# Mutating a minibinder against a bacterial CoA-binding protein

Target, a bacterial CoA-binding protein: MLDLLKEKNNLIALIGASKEPSKYGNKILLDLISKGHNVVPINPKEEEVAGLKSYPNVFELAEKPSIINFVVPPVVGLEITKEMVEENYDNFWYQPGAESIEISEFLNTKNKNFIDDKCIMVVTRLVDNY

Starting minibinder: SLSPAERRREQQRQTAAMRREQQARANVIVAQYEAAGKSRRALIRALWDANAEYDRKFDRVMQ

Structure prediction before any mutation:
Amino acid sequence: MLDLLKEKNNLIALIGASKEPSKYGNKILLDLISKGHNVVPINPKEEEVAGLKSYPNVFELAEKPSIINFVVPPVVGLEITKEMVEENYDNFWYQPGAESIEISEFLNTKNKNFIDDKCIMVVTRLVDNY
Amino acid sequence: SLSPAERRREQQRQTAAMRREQQARANVIVAQYEAAGKSRRALIRALWDANAEYDRKFDRVMQ
Repeated sequence: MLDLLKEKNNLIALIGASKEPSKYGNKILLDLISKGHNVVPINPKEEEVAGLKSYPNVFELAEKPSIINFVVPPVVGLEITKEMVEENYDNFWYQPGAESIEISEFLNTKNKNFIDDKCIMVVTRLVDNY
Repeated sequence: SLSPAERRREQQRQTAAMRREQQARANVIVAQYEAAGKSRRALIRALWDANAEYDRKFDRVMQ
């Protein structure tokens, strides 16, 4: 999954992206944009986030995202994860606070690749410097 | 004023309590939607809407 960040055109879906500046989902979105990443906000409560069209779910995107980055409460993320695994999506990445044992146990039983112990803002900064 | 270590422990306790409340509320919503035969998509939207207030509470705790 980390190698996917070396190619800036790989699509990142940010589930829980927010237009509210105080929210983690806003900070992540703006950080990824500033680094030149191809990021799309996923938030059913918004039509637009930071000048980008927001989608209510990943299934309305024209292509499958390369990375699915979660910044929603784990109880929300678990049900979204189940739906996406059912539709054969891959590469799940849970930001600090979005992870749970229920999510990781589920993904392990489905043999899915995931990251739940790293912040994408930190990792992309390290990748950009190498 | 709290030390860095004391502040971290207090934040962990508050976060854990908020997560337990959030899980309990989610369990109720899941049970209600399953009993009503609602779709997973409808369940996800209900959980998303229900947890908007929790996000504001979490942000206040982390200040």

Every structure and outcome here comes from computation, with nothing measured at the bench.

## F58I

Q: Does F58I, in the binder's second helix, loosen its hold on the target?

A: No, the predicted hold becomes firmer. Neither side chain touches the target steadily, so direct contacts do not explain the gain. Elsewhere, target V76 trades binder N51 for L47 as a packing partner. This mutant becomes the template, the running best on which the next mutation is made and judged.

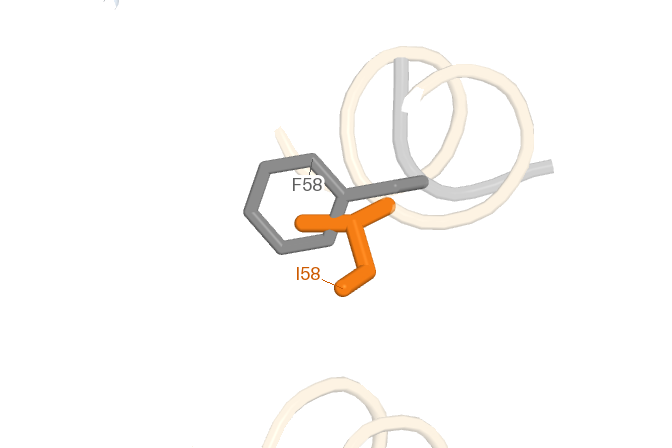
F58I, with the old binder laid onto the new pose and no target residue near enough to draw; close-ups show old side chains in gray, new ones in orange and target residues in blue. The close-ups each come from a single predicted structure, whose polar contacts are dashed; only those that persist from model to model count as bonds in the text.

## V30W

Q: What is the binding outcome of V30W, in the first helix?

A: A large predicted reduction. Valine only grazes target E79, whereas tryptophan lies against target V75 and E79 and hydrogen-bonds to the latter. Binder L47, however, loses target V76, suggesting that the bulky ring disturbs the neighboring fit. V30 stays.

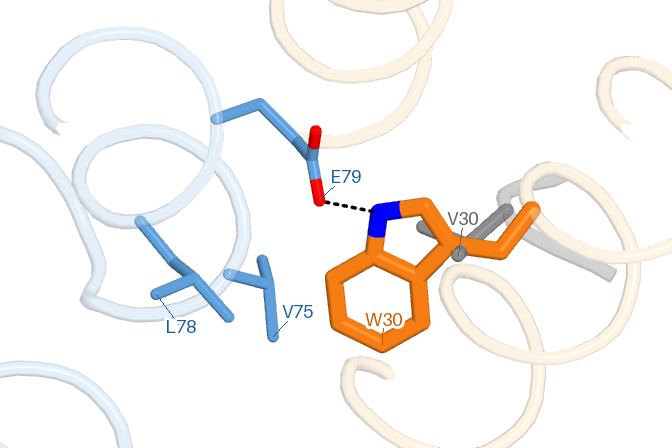
V30W beside target V75, L78 and E79.

## A5E

Q: What would you expect from A5E?

A: Expect roughly unchanged binding. Near the start of the first helix, neither alanine nor glutamate makes lasting contact with the target. The template keeps A5.

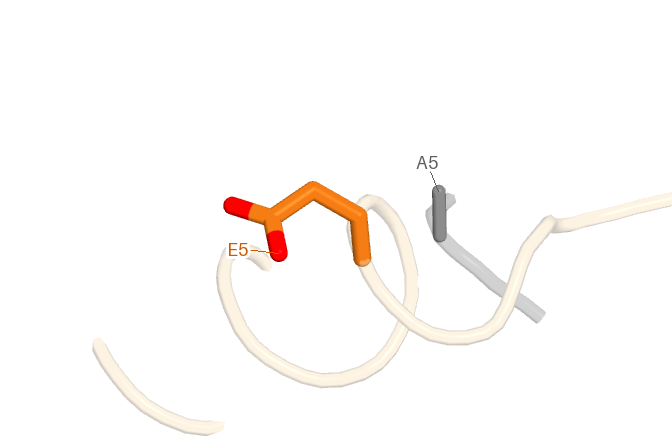
A5E, with no target residue close enough to show.

## A26G

Q: Is A26G worth synthesizing if the goal is tighter binding?

A: Likely so, as predicted binding improves. In the first helix, alanine rests against target V75, which glycine hardly reaches. Binder L47 now meets V75, so removing the methyl group may let the second helix settle more snugly. A26G joins the template.

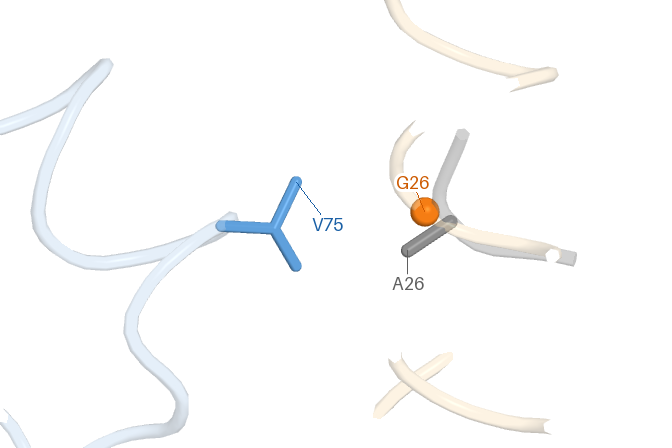
A26G next to target V75.

## L47N

Q: Is L47N a gain-of-affinity mutation?

A: No, predicted affinity falls sharply. From the second helix, leucine covers target V75, V76 and E79. With asparagine, the binder cannot be placed reliably, plausibly because a short polar amide is a poor partner for the valines. L47 stays.

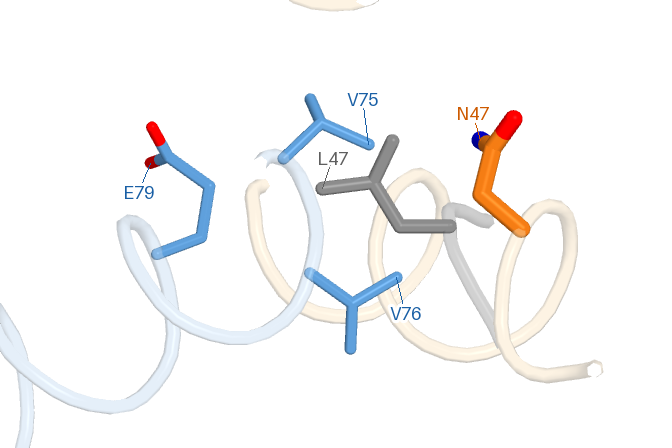
L47N with target V75, V76 and E79.

## V30R

Q: How does V30R change binding?

A: It erodes predicted binding. Valine lightly brushes target V75 and E79, while arginine forms a salt bridge with E79. Since tryptophan also loses despite added contact, this position seems to prefer a compact side chain. Valine is retained.

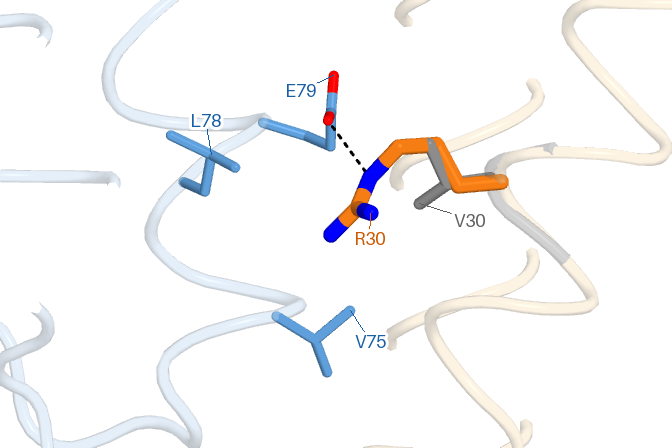
V30R near target V75, L78 and E79.

## L47R

Q: Does L47R weaken the binder's grip?

A: Yes, the modelled grip is much weaker. Arginine could in principle pair with target E79, but no dependable arrangement of the complex emerges. Replacing leucine with a charge against target V75 and V76 is probably costly, and the mutation is dropped.

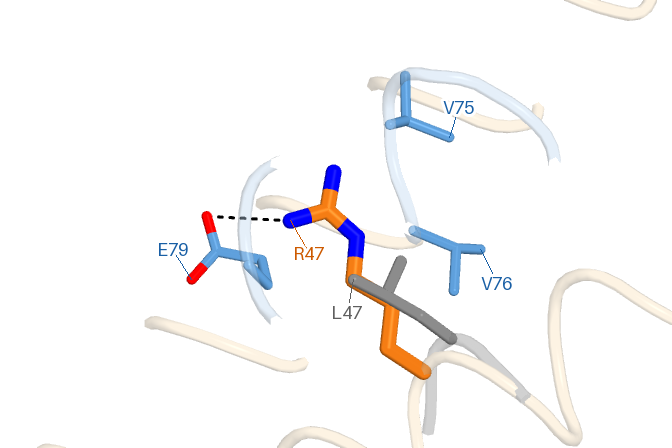
L47R alongside target V75, V76 and E79.

## L47V

Q: What happens to binding with L47V?

A: A steep drop is predicted. Valine preserves leucine's contacts with target V75 and V76 but, being a carbon shorter, loses E79. Hydrophobic character alone appears insufficient without the reach, so leucine remains.

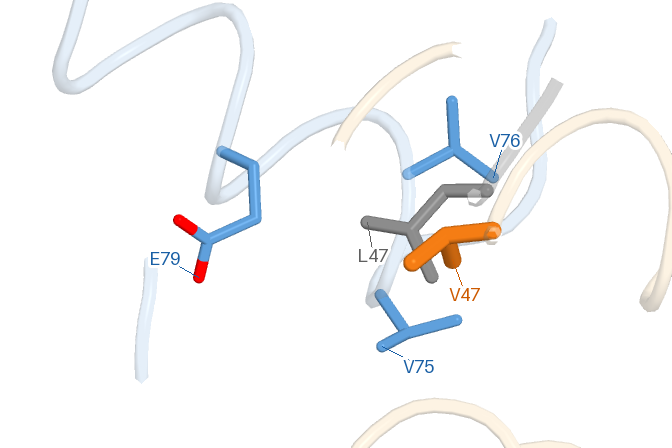
L47V beside target V75, V76 and E79.

## L47Y

Q: What should we expect if the binder carries L47Y?

A: Expect far weaker binding. Leucine's fit against target V75, V76 and E79 gives way to a complex too uncertain to interpret. A rigid ring with a polar tip may not suit this space. The template is unchanged.

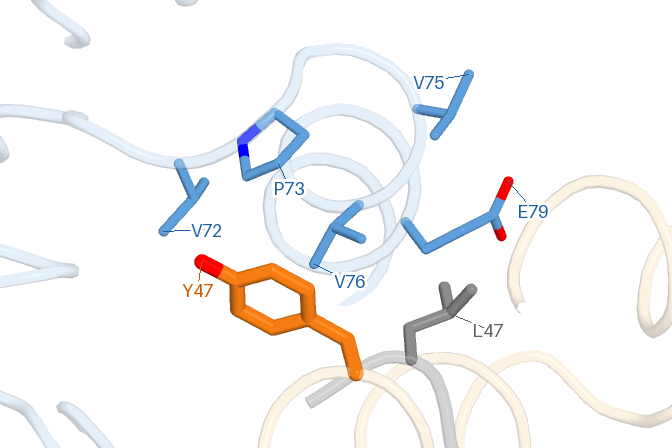
L47Y with target V72, P73, V75, V76 and E79.

## Y33F

Q: Would Y33F be worth making for tighter binding?

A: Probably not, as computed binding looks unchanged. The mutation removes a hydroxyl from a first-helix residue that has no persistent target contact in either form. Y33 is kept.

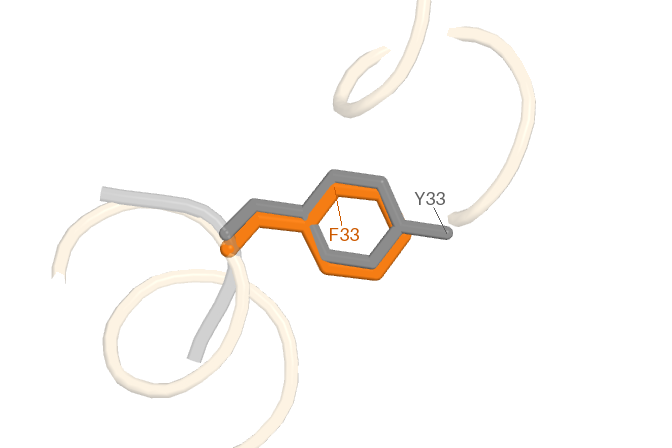
Y33F, with no target residue within drawing distance.

## L47W

Q: Does L47W raise affinity?

A: No, it greatly lowers predicted affinity. Tryptophan keeps target V76 but exchanges V75 and E79 for V72 and P73. Meanwhile, binder W48 loses target I15 and I80, suggesting that the new ring dislodges its neighbor. Leucine stays.

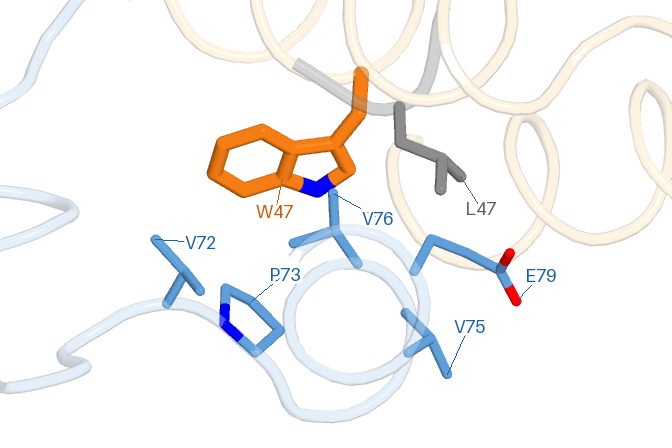
L47W among target V72, P73, V75, V76 and E79.

## A50L

Q: Briefly, what does A50L do to binding?

A: It boosts predicted binding. Neither residue at this second-helix position touches the target consistently, so the effect is probably indirect, perhaps through the binder's own packing. Binder R19 gains contact with target P73 as binder N51 loses it, and binder I58 reaches target K23. A50L enters the template.

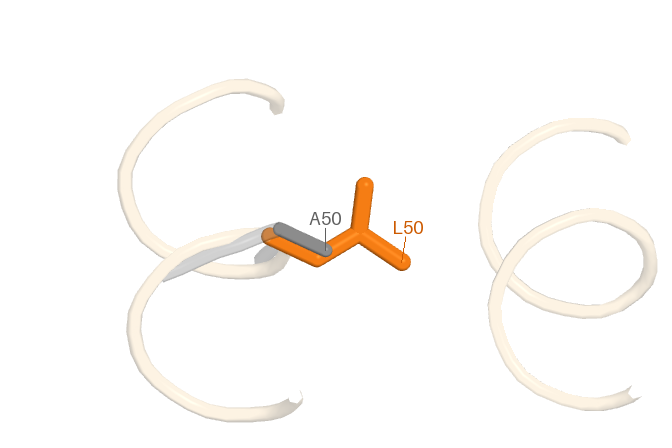
A50L, with no target residue near enough to appear.

## W48R

Q: Does W48R reduce how well the binder holds on?

A: Yes, the predicted hold is greatly reduced. This second-helix tryptophan nestles among target I15, N43, P44, V72 and I80, while the arginine mutant has no trustworthy placement. A flexible, charged chain presumably cannot replace a broad ring in this largely nonpolar pocket. W48 remains.

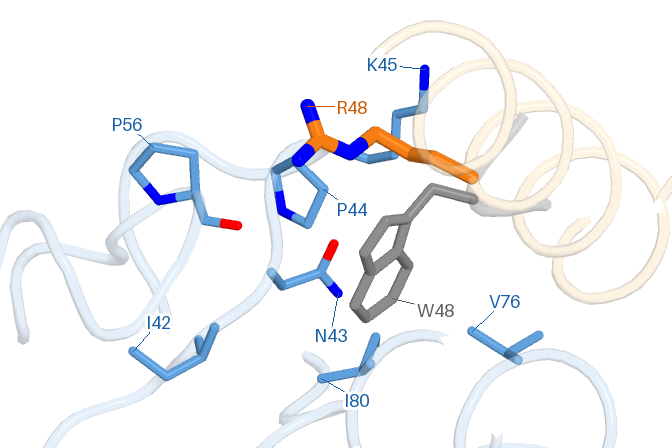
W48R laid onto the template's pose, with target I42, N43, P44, K45, P56, V76 and I80.

## Q23F

Q: What is the outcome for binding of Q23F, in the first helix?

A: A predicted reduction. Both side chains lean on target V75, but only glutamine hydrogen-bonds to its backbone. Losing that bond may explain the decline, although binder R19 also leaves target P73 and sits near the like charge of target K23. Glutamine is kept.

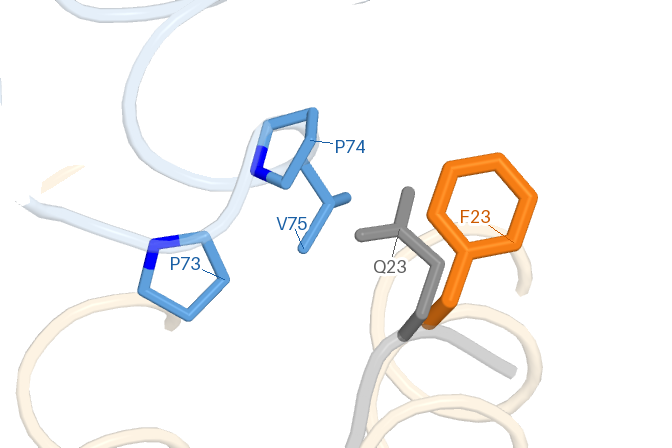
Q23F beside target P73, P74 and V75.

## D49E

Q: What would you anticipate from D49E, in the second helix?

A: Expect about the same binding. Aspartate and glutamate each form a salt bridge with target K45, whose flexibility probably accommodates either length. The template retains D49.

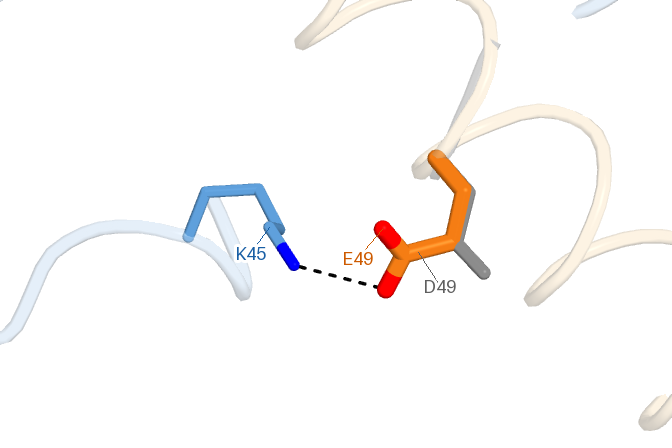
D49E with target K45.

## E34Y

Q: If we want tighter binding, does E34Y merit synthesis?

A: Probably not, since predicted binding hardly moves. In the first helix, glutamate sits near the like charge of target E79. Tyrosine rests against E79 and hydrogen-bonds to it and to target K82. These contacts look favorable and leave the flat result unexplained. E34 stays.

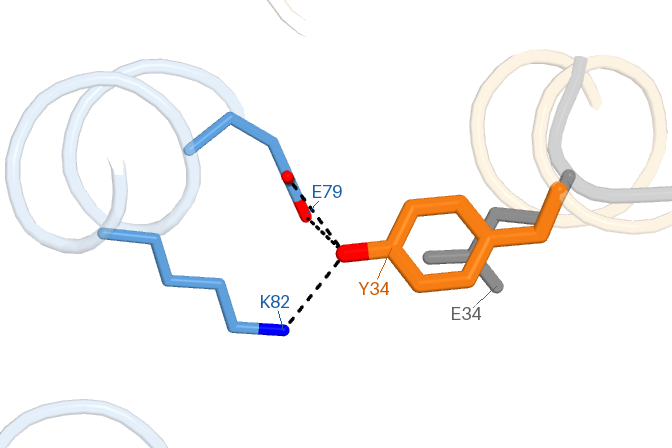
E34Y near target E79 and K82.

## I58D

Q: Does I58D bring a gain in affinity?

A: No, modelled affinity falls. In the template, isoleucine lies against target K23. Aspartate forms a salt bridge with it instead, as does binder D55, while binder R19 and D59 lose their packing against target P73 and E20, respectively. The new charge pairs may not repay the lost packing. I58 is retained.

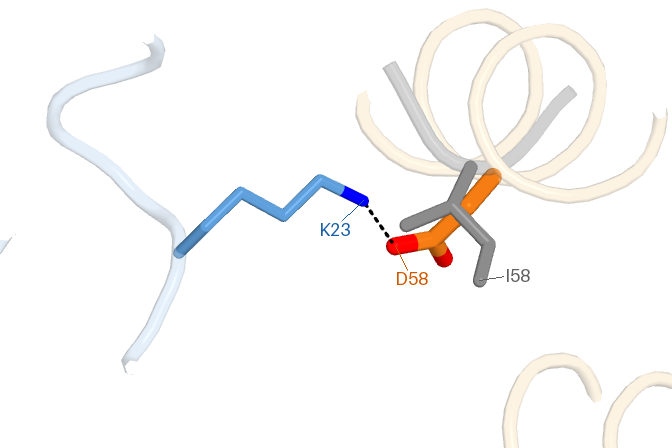
I58D next to target K23.

## D55N

Q: In short, how does D55N affect binding?

A: It leaves predicted binding about as it is. Both residues at this second-helix position touch target K23, so the charge seems dispensable. Binder I58 loses its own contact with K23 at no evident cost. The template keeps D55.

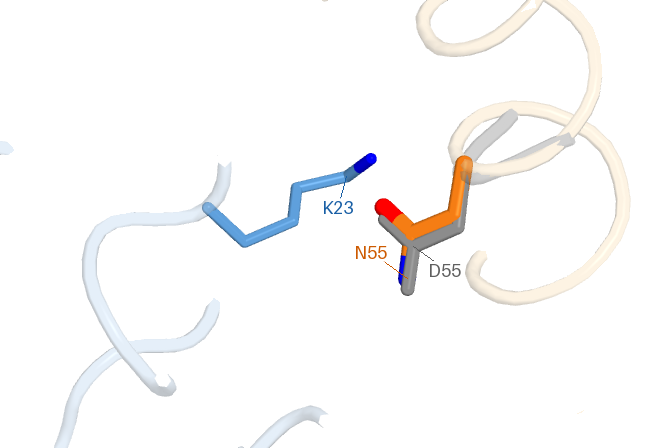
D55N beside target K23.

## The overall best design

The best design combines A26G, A50L and F58I. It is predicted to bind far better than the starting minibinder, and its interface is modelled with confidence.

Final sequence: SLSPAERRREQQRQTAAMRREQQARGNVIVAQYEAAGKSRRALIRALWDLNAEYDRKIDRVMQ

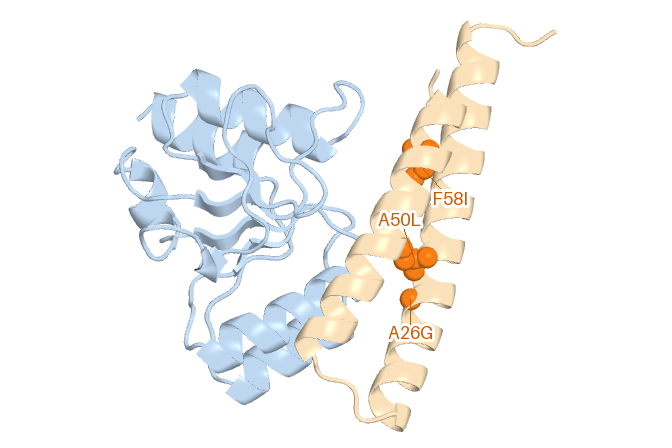
The whole final complex, with the target in pale blue, the binder in pale orange and side chains that differ from the start as orange spheres.

## What this target wants from a binder

The predictions favor a hydrophobic center on the binder's second helix. L47 spans target V75, V76 and E79, and the shorter, polar, charged and aromatic replacements tried all fare far worse. Binder W48 occupies the pocket formed by target I15, N43, P44, V72 and I80, where arginine is strongly disfavored.

Around that center, binder L43 and I44 rest on the target helix bearing E79, and binder R40 pairs with target E79 and E86, though no mutant probes these positions. Either acidic residue serves at binder position 49, opposite target K45. Leucine is preferred to alanine at binder position 50, and isoleucine to phenylalanine or aspartate at 58, possibly for indirect reasons.

On the binder's first helix, the predictions favor glycine at 26, compact valine at 30, and glutamine at 23, which bonds to the backbone of target V75. They argue against adding bulk at position 30, and against assuming that an extra salt bridge or hydrogen bond makes a better design.